Designing a minibinder for a sea anemone mannose receptor-like protein

The target is macrophage mannose receptor 1-like from Actinia tenebrosa, possibly a single domain of it: MSKLAFIFLFVCLHSALTSAKYLSCPQGWTTYKESSYCYRVGNKPTTKWKTARKACLSMGGDLVKIRSAQENRYVALLARTYSSSSSYMWLGIVGDSSNVFTWVDGSALSGQYSNWASGEPNRKAEDCGMMYLSSMKWNDATCVNAHSMLYVCEKEKPY

The binder begins as this 63-residue miniprotein: DRRSRFRAAKRRILAAASKGTPSDDEIVSDLKALRKASDEDGGDSRPGHEDIQRLLNLYMESQ

Folding the sequences together gives this model.
């Protein structure tokens, strides 16, 4: 086998893998280049955080974890694009009565990126994280809320 | 209609230096219009969510 044939095959494989980062997400899911995740806006806003999470789990993902300012902005703009009415979205994070917050993947918020609105979180109760879509800032809210909220599901890219 | 909406939104993003950077509200309005136009093209077209992905990524990169 010639050296040119090996080089061509290797370059083609490399290019295909690089190009597939945007195409690695299933139909209906989207991503951005630097993310290792695929995102999808939930079909119907809900007043219940657990209902939002169950919907994401049924799609093979979970409620979104926010790891950076770039990701925070991406999911907010994505949620607004697929929404007709709601101003809020659930995040994949819950707090206990001591304001210790944990993402749905089990990791602690302490020491990670956060985007709490000024003075938040200020409740000392079992609460769920949410985002104001206009400011992209976070707040803690009752997990069964008077407001019906959007949600974004995430799952890892297949590779 | 979807293609023309995509091209117009792309031009606005790429021309930001000469016309001012589009706001988040303006881009969301463009993205919603693109989504609605894609829905009207019928169910067998995958370009709708791919176009939204492309345009949103272009906008965020321009920031």
């Amino acid at each position: 086998m010639s050296k040119l044939a090996f080089i061509f095959l290797f370059v083609c494989l490399h290019s295909a893998l690089t190009s597939a980062k945007y195409l690695s997400c299933p139909q209906g899911w989207t991503t951005y280049k630097e993310s290792s995740y695929c995102y999808r806006v939930g079909n119907k806003p809900t007043t219940k955080w657990k209902t939002a999470r169950k919907a994401c789990l049924s799609m093979g993902g979970d409620l979104v974890k926010i790891r950076s300012a770039q990701e925070n902005r991406y999911v907010a703009l994505l949620a607004r694009t697929y929404s007709s009415s709601s101003s809020y979205m659930w995040l994949g994070i819950v707090g206990d009565s001591s304001n210790v917050f944990t993402w749905v993947d089990g990791s602690a918020l302490s020491g990670q990126y956060s985007n709490w609105a000024s003075g938040e979180p200020n409740r000392k109760a079992e609460d769920c994280g949410m985002m104001y879509l206009s400011s992209m800032k976070w707040n803690d809210a009752t997990c069964v809320n008077a407001h019906s909220m959007l949600y974004v599901c995430e799952k890892e890219k297949p590779y | 209609d979807r293609r023309s909406r995509f091209r117009a939104a792309k031009r606005r993003i790429l021309a930001a230096a000469s016309k001012g950077t589009p706001s988040d509200d303006e881009i969301v309005s463009d993205l919603k219009a693109l989504r609605k136009a894609s829905d009207e093209d019928g169910g067998d077209s995958r370009p709708g969510h791919e176009d939204i992905q492309r345009l949103l990524n272009l906008y965020m990169e321009s920031q």

The site centres on a target helix carrying Y74, L77, L78, T81 and Y82, edged by the positive charges of R73 and R80. Beside it, a target loop from Q27 to K33 offers backbone groups for hydrogen bonds. The binder lays its second and third helices across this surface.

All structures and shifts in binding here are computed predictions, and none has been measured. Each mutant alters the binder alone, and is built on and compared with the best design so far.

What happens with N57F and M60N? Binder N57 touches target Y22 and Y32 and hydrogen-bonds to the T31 backbone, while M60 rests on target Q70, R73 and Y74. The modelled interaction gets weaker. F57 lies against target T31, Y32 and K33, and N60 against Y32 and Y74, but neither binder position 57 nor Q53 now bonds to T31. Losing those anchors may outweigh the new packing.

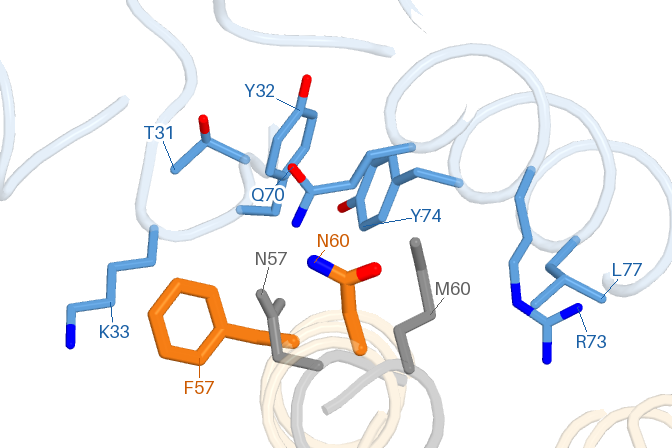
N57F and M60N, with old side chains in gray and new in orange, near target T31, Y32 and Y74 in blue. Dashes in these pictures mark polar contacts in a single prediction; the description keeps to bonds found in a majority of the models.

How about R35N with H49F? Binder R35 bonds to the target's T81 backbone and leans on Y82, and H49 touches target T30. This mutant scores about level and is set aside. N35 keeps only the Y82 contact, while F49 meets target G28 and Y82, so aromatic packing may offset the lost hydrogen bond.

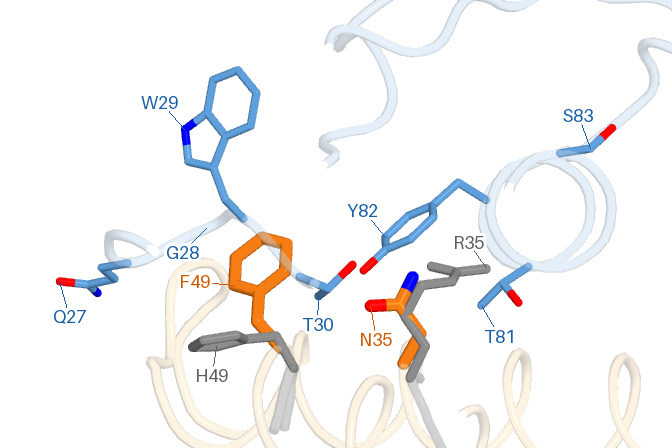
R35N and H49F near target G28, T30, T81 and Y82.

What if N57L accompanies M60N, again replacing the binder's link to the target's T31 backbone and its cover over Q70, R73 and Y74? The mutant scores far below the starting design. L57 touches only target Y32, N60 hardly reaches Y74, and binder Q53 again loses its bond to T31. The same anchors are gone, apparently with less packing to compensate.

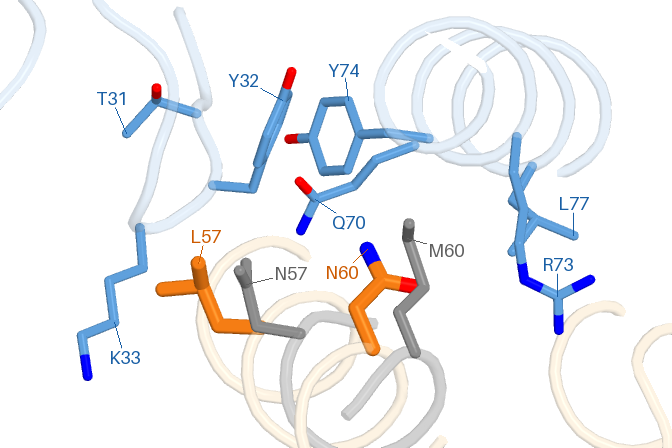
N57L and M60N beside target T31, Y32, R73 and Y74.

Binder D25 forms a salt bridge with target R80, and V28 lies against that same arginine. What do D25A and V28W do? The modelled interaction gets much weaker. A25 has no lasting contact, and although W28 meets target L77 and R80, binder K32 now sits near R80's like charge and several packing contacts disappear. Both the missing acid and the bulky ring could contribute.

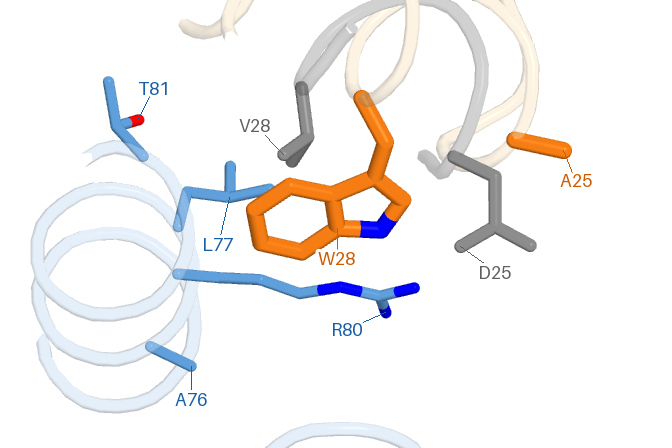
D25A and V28W with target L77, R80 and T81.

Where do Q53K and L56M lead? Binder Q53 touches target T30 and T31 and bonds to the T31 backbone, while L56 sits on target Y74, L77 and L78. The mutant scores below the starting design. M56 keeps the same partners, but K53 retains only T30, and binder N57 loses its T31 bond too. That suggests a loosened hold on the loop, though methionine may share the blame.

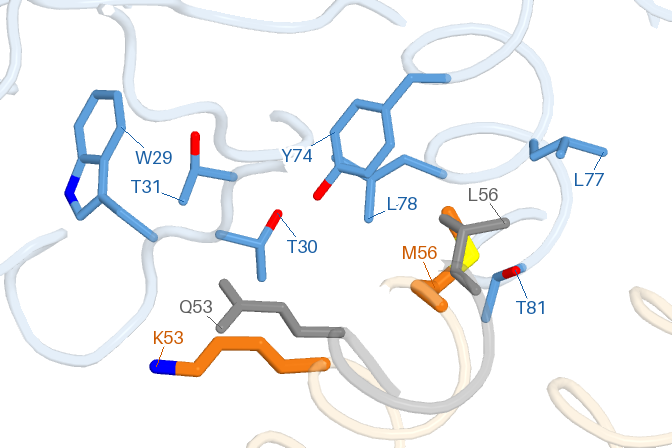
Q53K and L56M among target T30, T31, Y74, L77 and L78.

What follows from R46L and E61K, given that binder R46 touches target Q27 and E61 has no steady partner? The modelled interaction stays much the same, and neither change is kept. L46 still touches Q27, while K61 approaches the like charge of target K33. The Q27 contact seems not to require arginine.

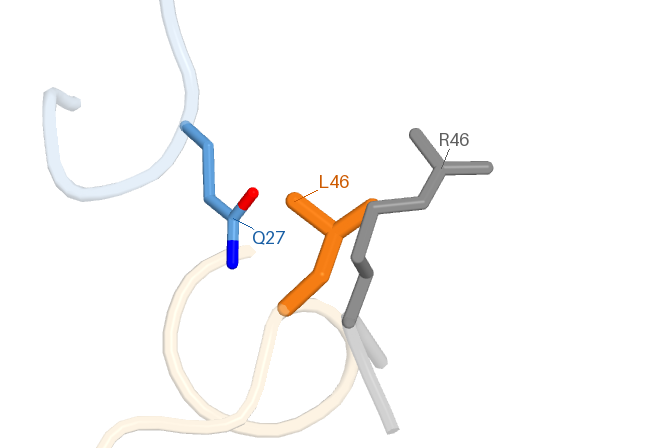
R46L beside target Q27.

How do K32R and H49L fare? Binder K32 rests on target T81 and bonds to the S83 backbone, and H49 touches target T30. The modelled interaction gets stronger, making this the best design so far. R32 bonds to the backbones of target R80 and S83 and touches T81 and S84, despite R80's nearby charge. L49 covers target G28 and T30. Arginine's extra hydrogen-bond donors and leucine's packing may both help.

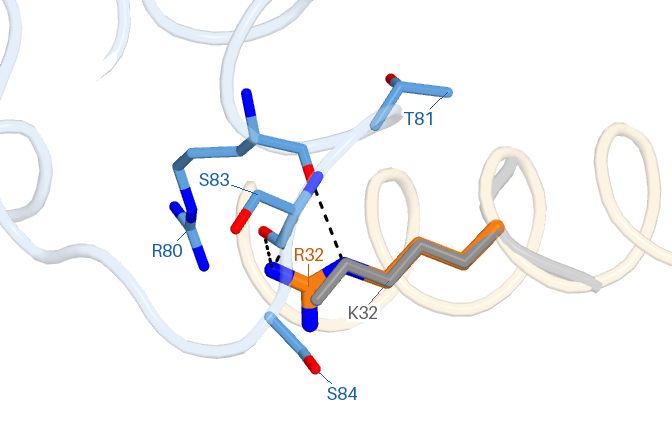
K32R with target R80, T81, S83 and S84.

What would you expect of G48V and Q53N? Binder G48 makes no steady contact, whereas Q53 touches target T30 and bonds to the T31 backbone. The mutant scores about even with the best design so far and is not retained. V48 stays unengaged, while N53 keeps both contacts and adds a bond to target Y74. A shorter amide appears able to do the same job.

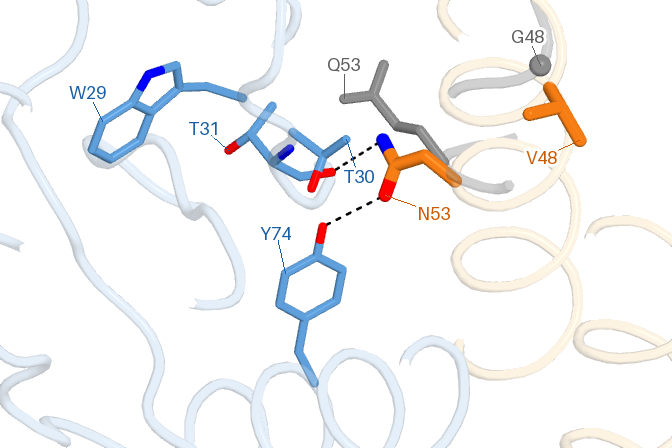
G48V and Q53N, shown with target T30, T31 and Y74.

And D44Y with Q63K, where binder D44 grazes target Q27 and Q63 hydrogen-bonds to target R73? The modelled interaction hardly shifts, so both are left behind. Y44 finds target Y82, but K63 puts a positive charge beside R73. A gain and a penalty may cancel, or these loop positions may matter little.

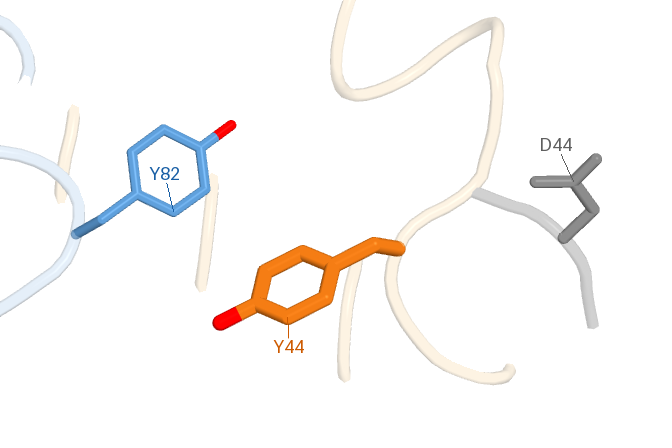
D44Y near target Y82, with the old binder laid onto the new pose.

What comes of R46K and L56V? Binder R46 now only brushes target C25 and Q27, while L56 spans target Y74, L77 and L78. The mutant scores below the best design so far. K46 has no steady partner, and V56 reaches only Y74. Valine is probably too short to cover this hydrophobic patch, although its effect is not isolated.

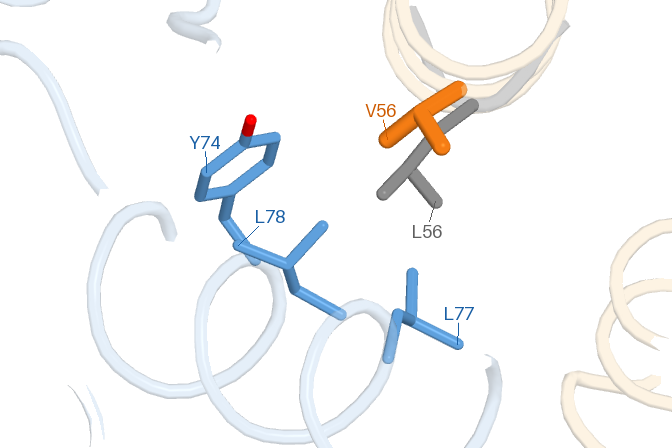
L56V facing target Y74, L77 and L78.

Suppose the changes are L56K, on that same patch, and E61H, where the glutamate just skims target K33. What then? The modelled interaction becomes far weaker. The binder cannot be placed reliably, so its new contacts are unknown. The cost of burying a charge among hydrophobic side chains is a plausible cause.

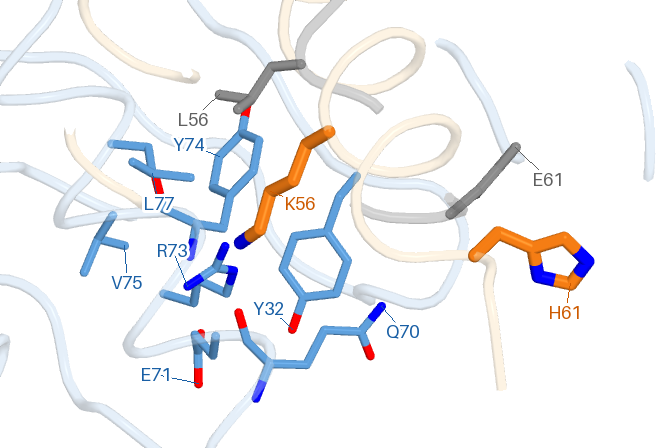
L56K and E61H laid onto the earlier design's pose, near target Y32, Y74 and L77.

Binder V28 rests on target R80, and R46 brushes target C25 and Q27. How does a mutant with V28E and R46A compare? It scores below the best design so far. Yet E28 keeps the packing and adds a salt bridge to R80, and A46 touches Q27. The contacts do not explain this result, and a new salt bridge evidently guarantees no gain.

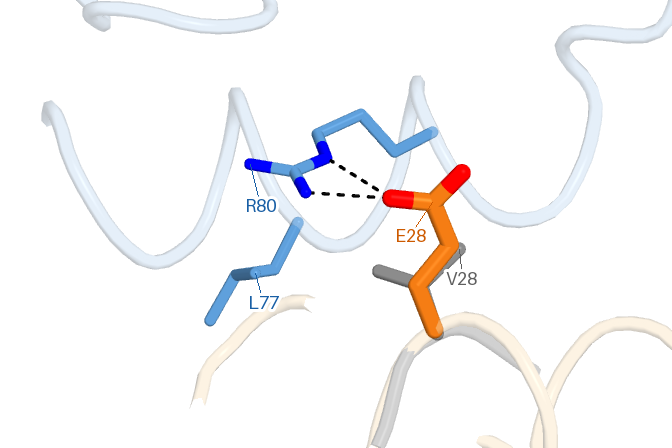
V28E beside target L77 and R80.

What about R32K with Q53D? Binder R32 bonds to the target backbone at R80 and S83, and Q53 does so at T31. The modelled interaction weakens. K32 keeps the S83 bond but not the one to R80, and D53 merely touches target T30. Both losses may count, since aspartate lacks an amide's donor group and lysine lacks arginine's broad tip.

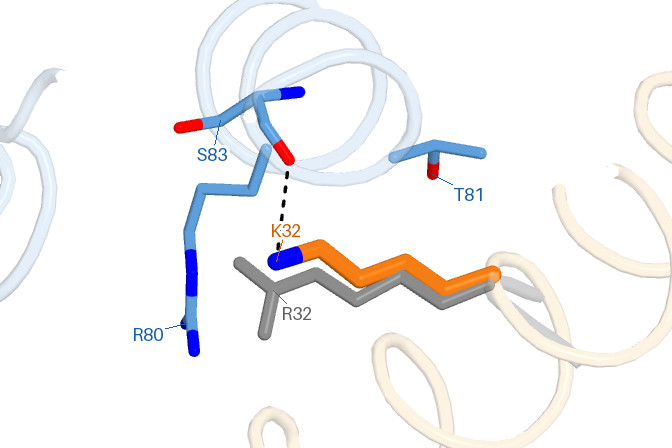
R32K near target R80, T81 and S83, with the old binder laid onto the new pose.

Which way do L56I and Q63N move things? Binder L56 covers target Y74, L77 and L78, and Q63 bonds to target R73. This mutant scores above the best design so far and takes its place. I56 keeps the same partners, N63 scarcely reaches R73, and binder M60 gains contact with target L77. Isoleucine's shape may suit the patch better, though the contacts cannot apportion the credit.

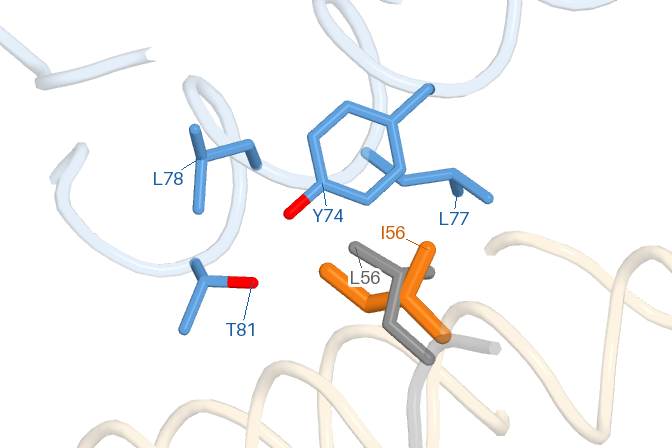
L56I against target Y74, L77, L78 and T81.

What is the effect of I27L and R46Q, when binder I27 only grazes target L77 and R46 lies on target Q27? The modelled interaction strengthens, and both changes carry forward. Binder L27 settles against L77, while Q46 keeps the Q27 contact and bonds to the target's G28 backbone. Closer hydrophobic packing, the added anchor or both could be responsible.

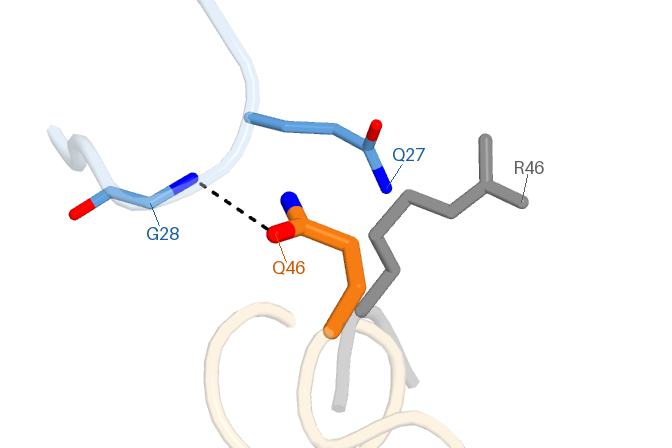
R46Q with target Q27 and G28.

How do L31I and L49A turn out? Binder L31 touches target T81, and L49 covers target G28 and T30. The pair scores below the best design so far. I31 still meets T81, but A49 loses T30, binder I52 leaves T81, and Q46 shifts to target R40 and V41. Alanine may be too small to seat the helix against the loop.

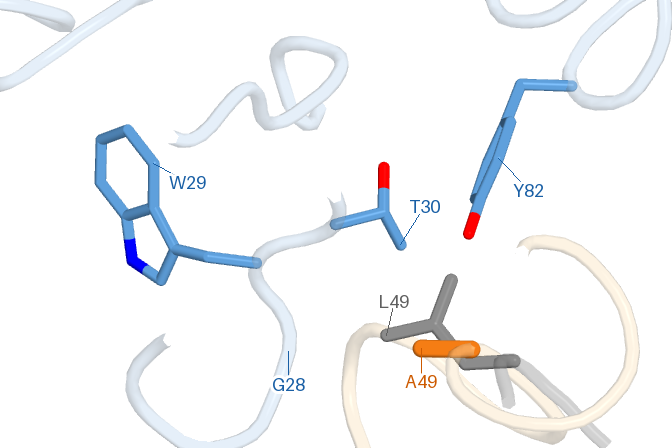
L49A near target G28, T30 and Y82.

What do R32E and Y59N bring? Binder R32 bonds to the target's R80 and S83 backbones, and Y59 lies on target L77. The modelled interaction gets weaker. E32 bonds to target S83 and S84 but not R80, N59 trades L77 for a bond to target R73, and binder D24 also leaves L77. The new polar contacts probably fail to repay the lost anchor and packing.

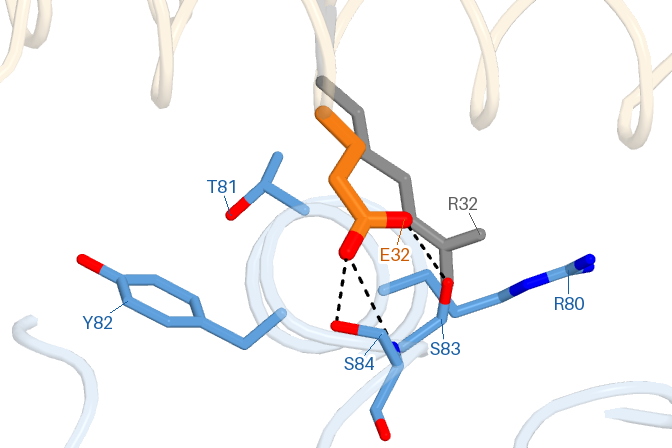
R32E with target R80, T81, S83 and S84.

The best design overall carries I27L, K32R, R46Q, H49L, L56I and Q63N. It scores far above the start, with a confidently predicted interface: DRRSRFRAAKRRILAAASKGTPSDDELVSDLRALRKASDEDGGDSQPGLEDIQRLINLYMESN

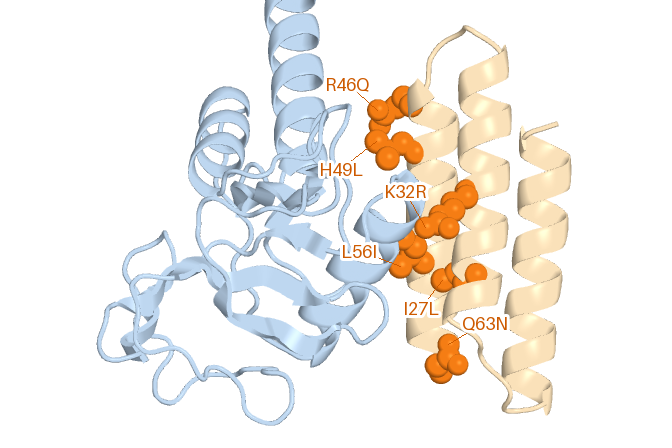
The final complex, with the target pale blue, the binder pale orange and side chains that differ from the start as orange spheres.

So what does this target want? Because the changes came in pairs, individual preferences remain inferences. The predictions favor hydrophobic cover for target Y74, L77 and L78, centred on isoleucine or leucine at binder position 56 and supported by L27, Y59 and M60. Binder L31, R35 and I52 cover the area around target T81 and Y82, and binder L49 lies along the target loop.

Around that core, they favor hydrogen bonds to the target's backbone, from arginine at binder position 32 and amides at 53, 57 and perhaps 46, along with binder acids D24 and D25 facing target R73 and R80. They argue against a charged or short side chain at binder position 56, shrinking 49, 59 or 60, giving up the bonds to target T31, and removing the acid at binder position 25 while enlarging 28.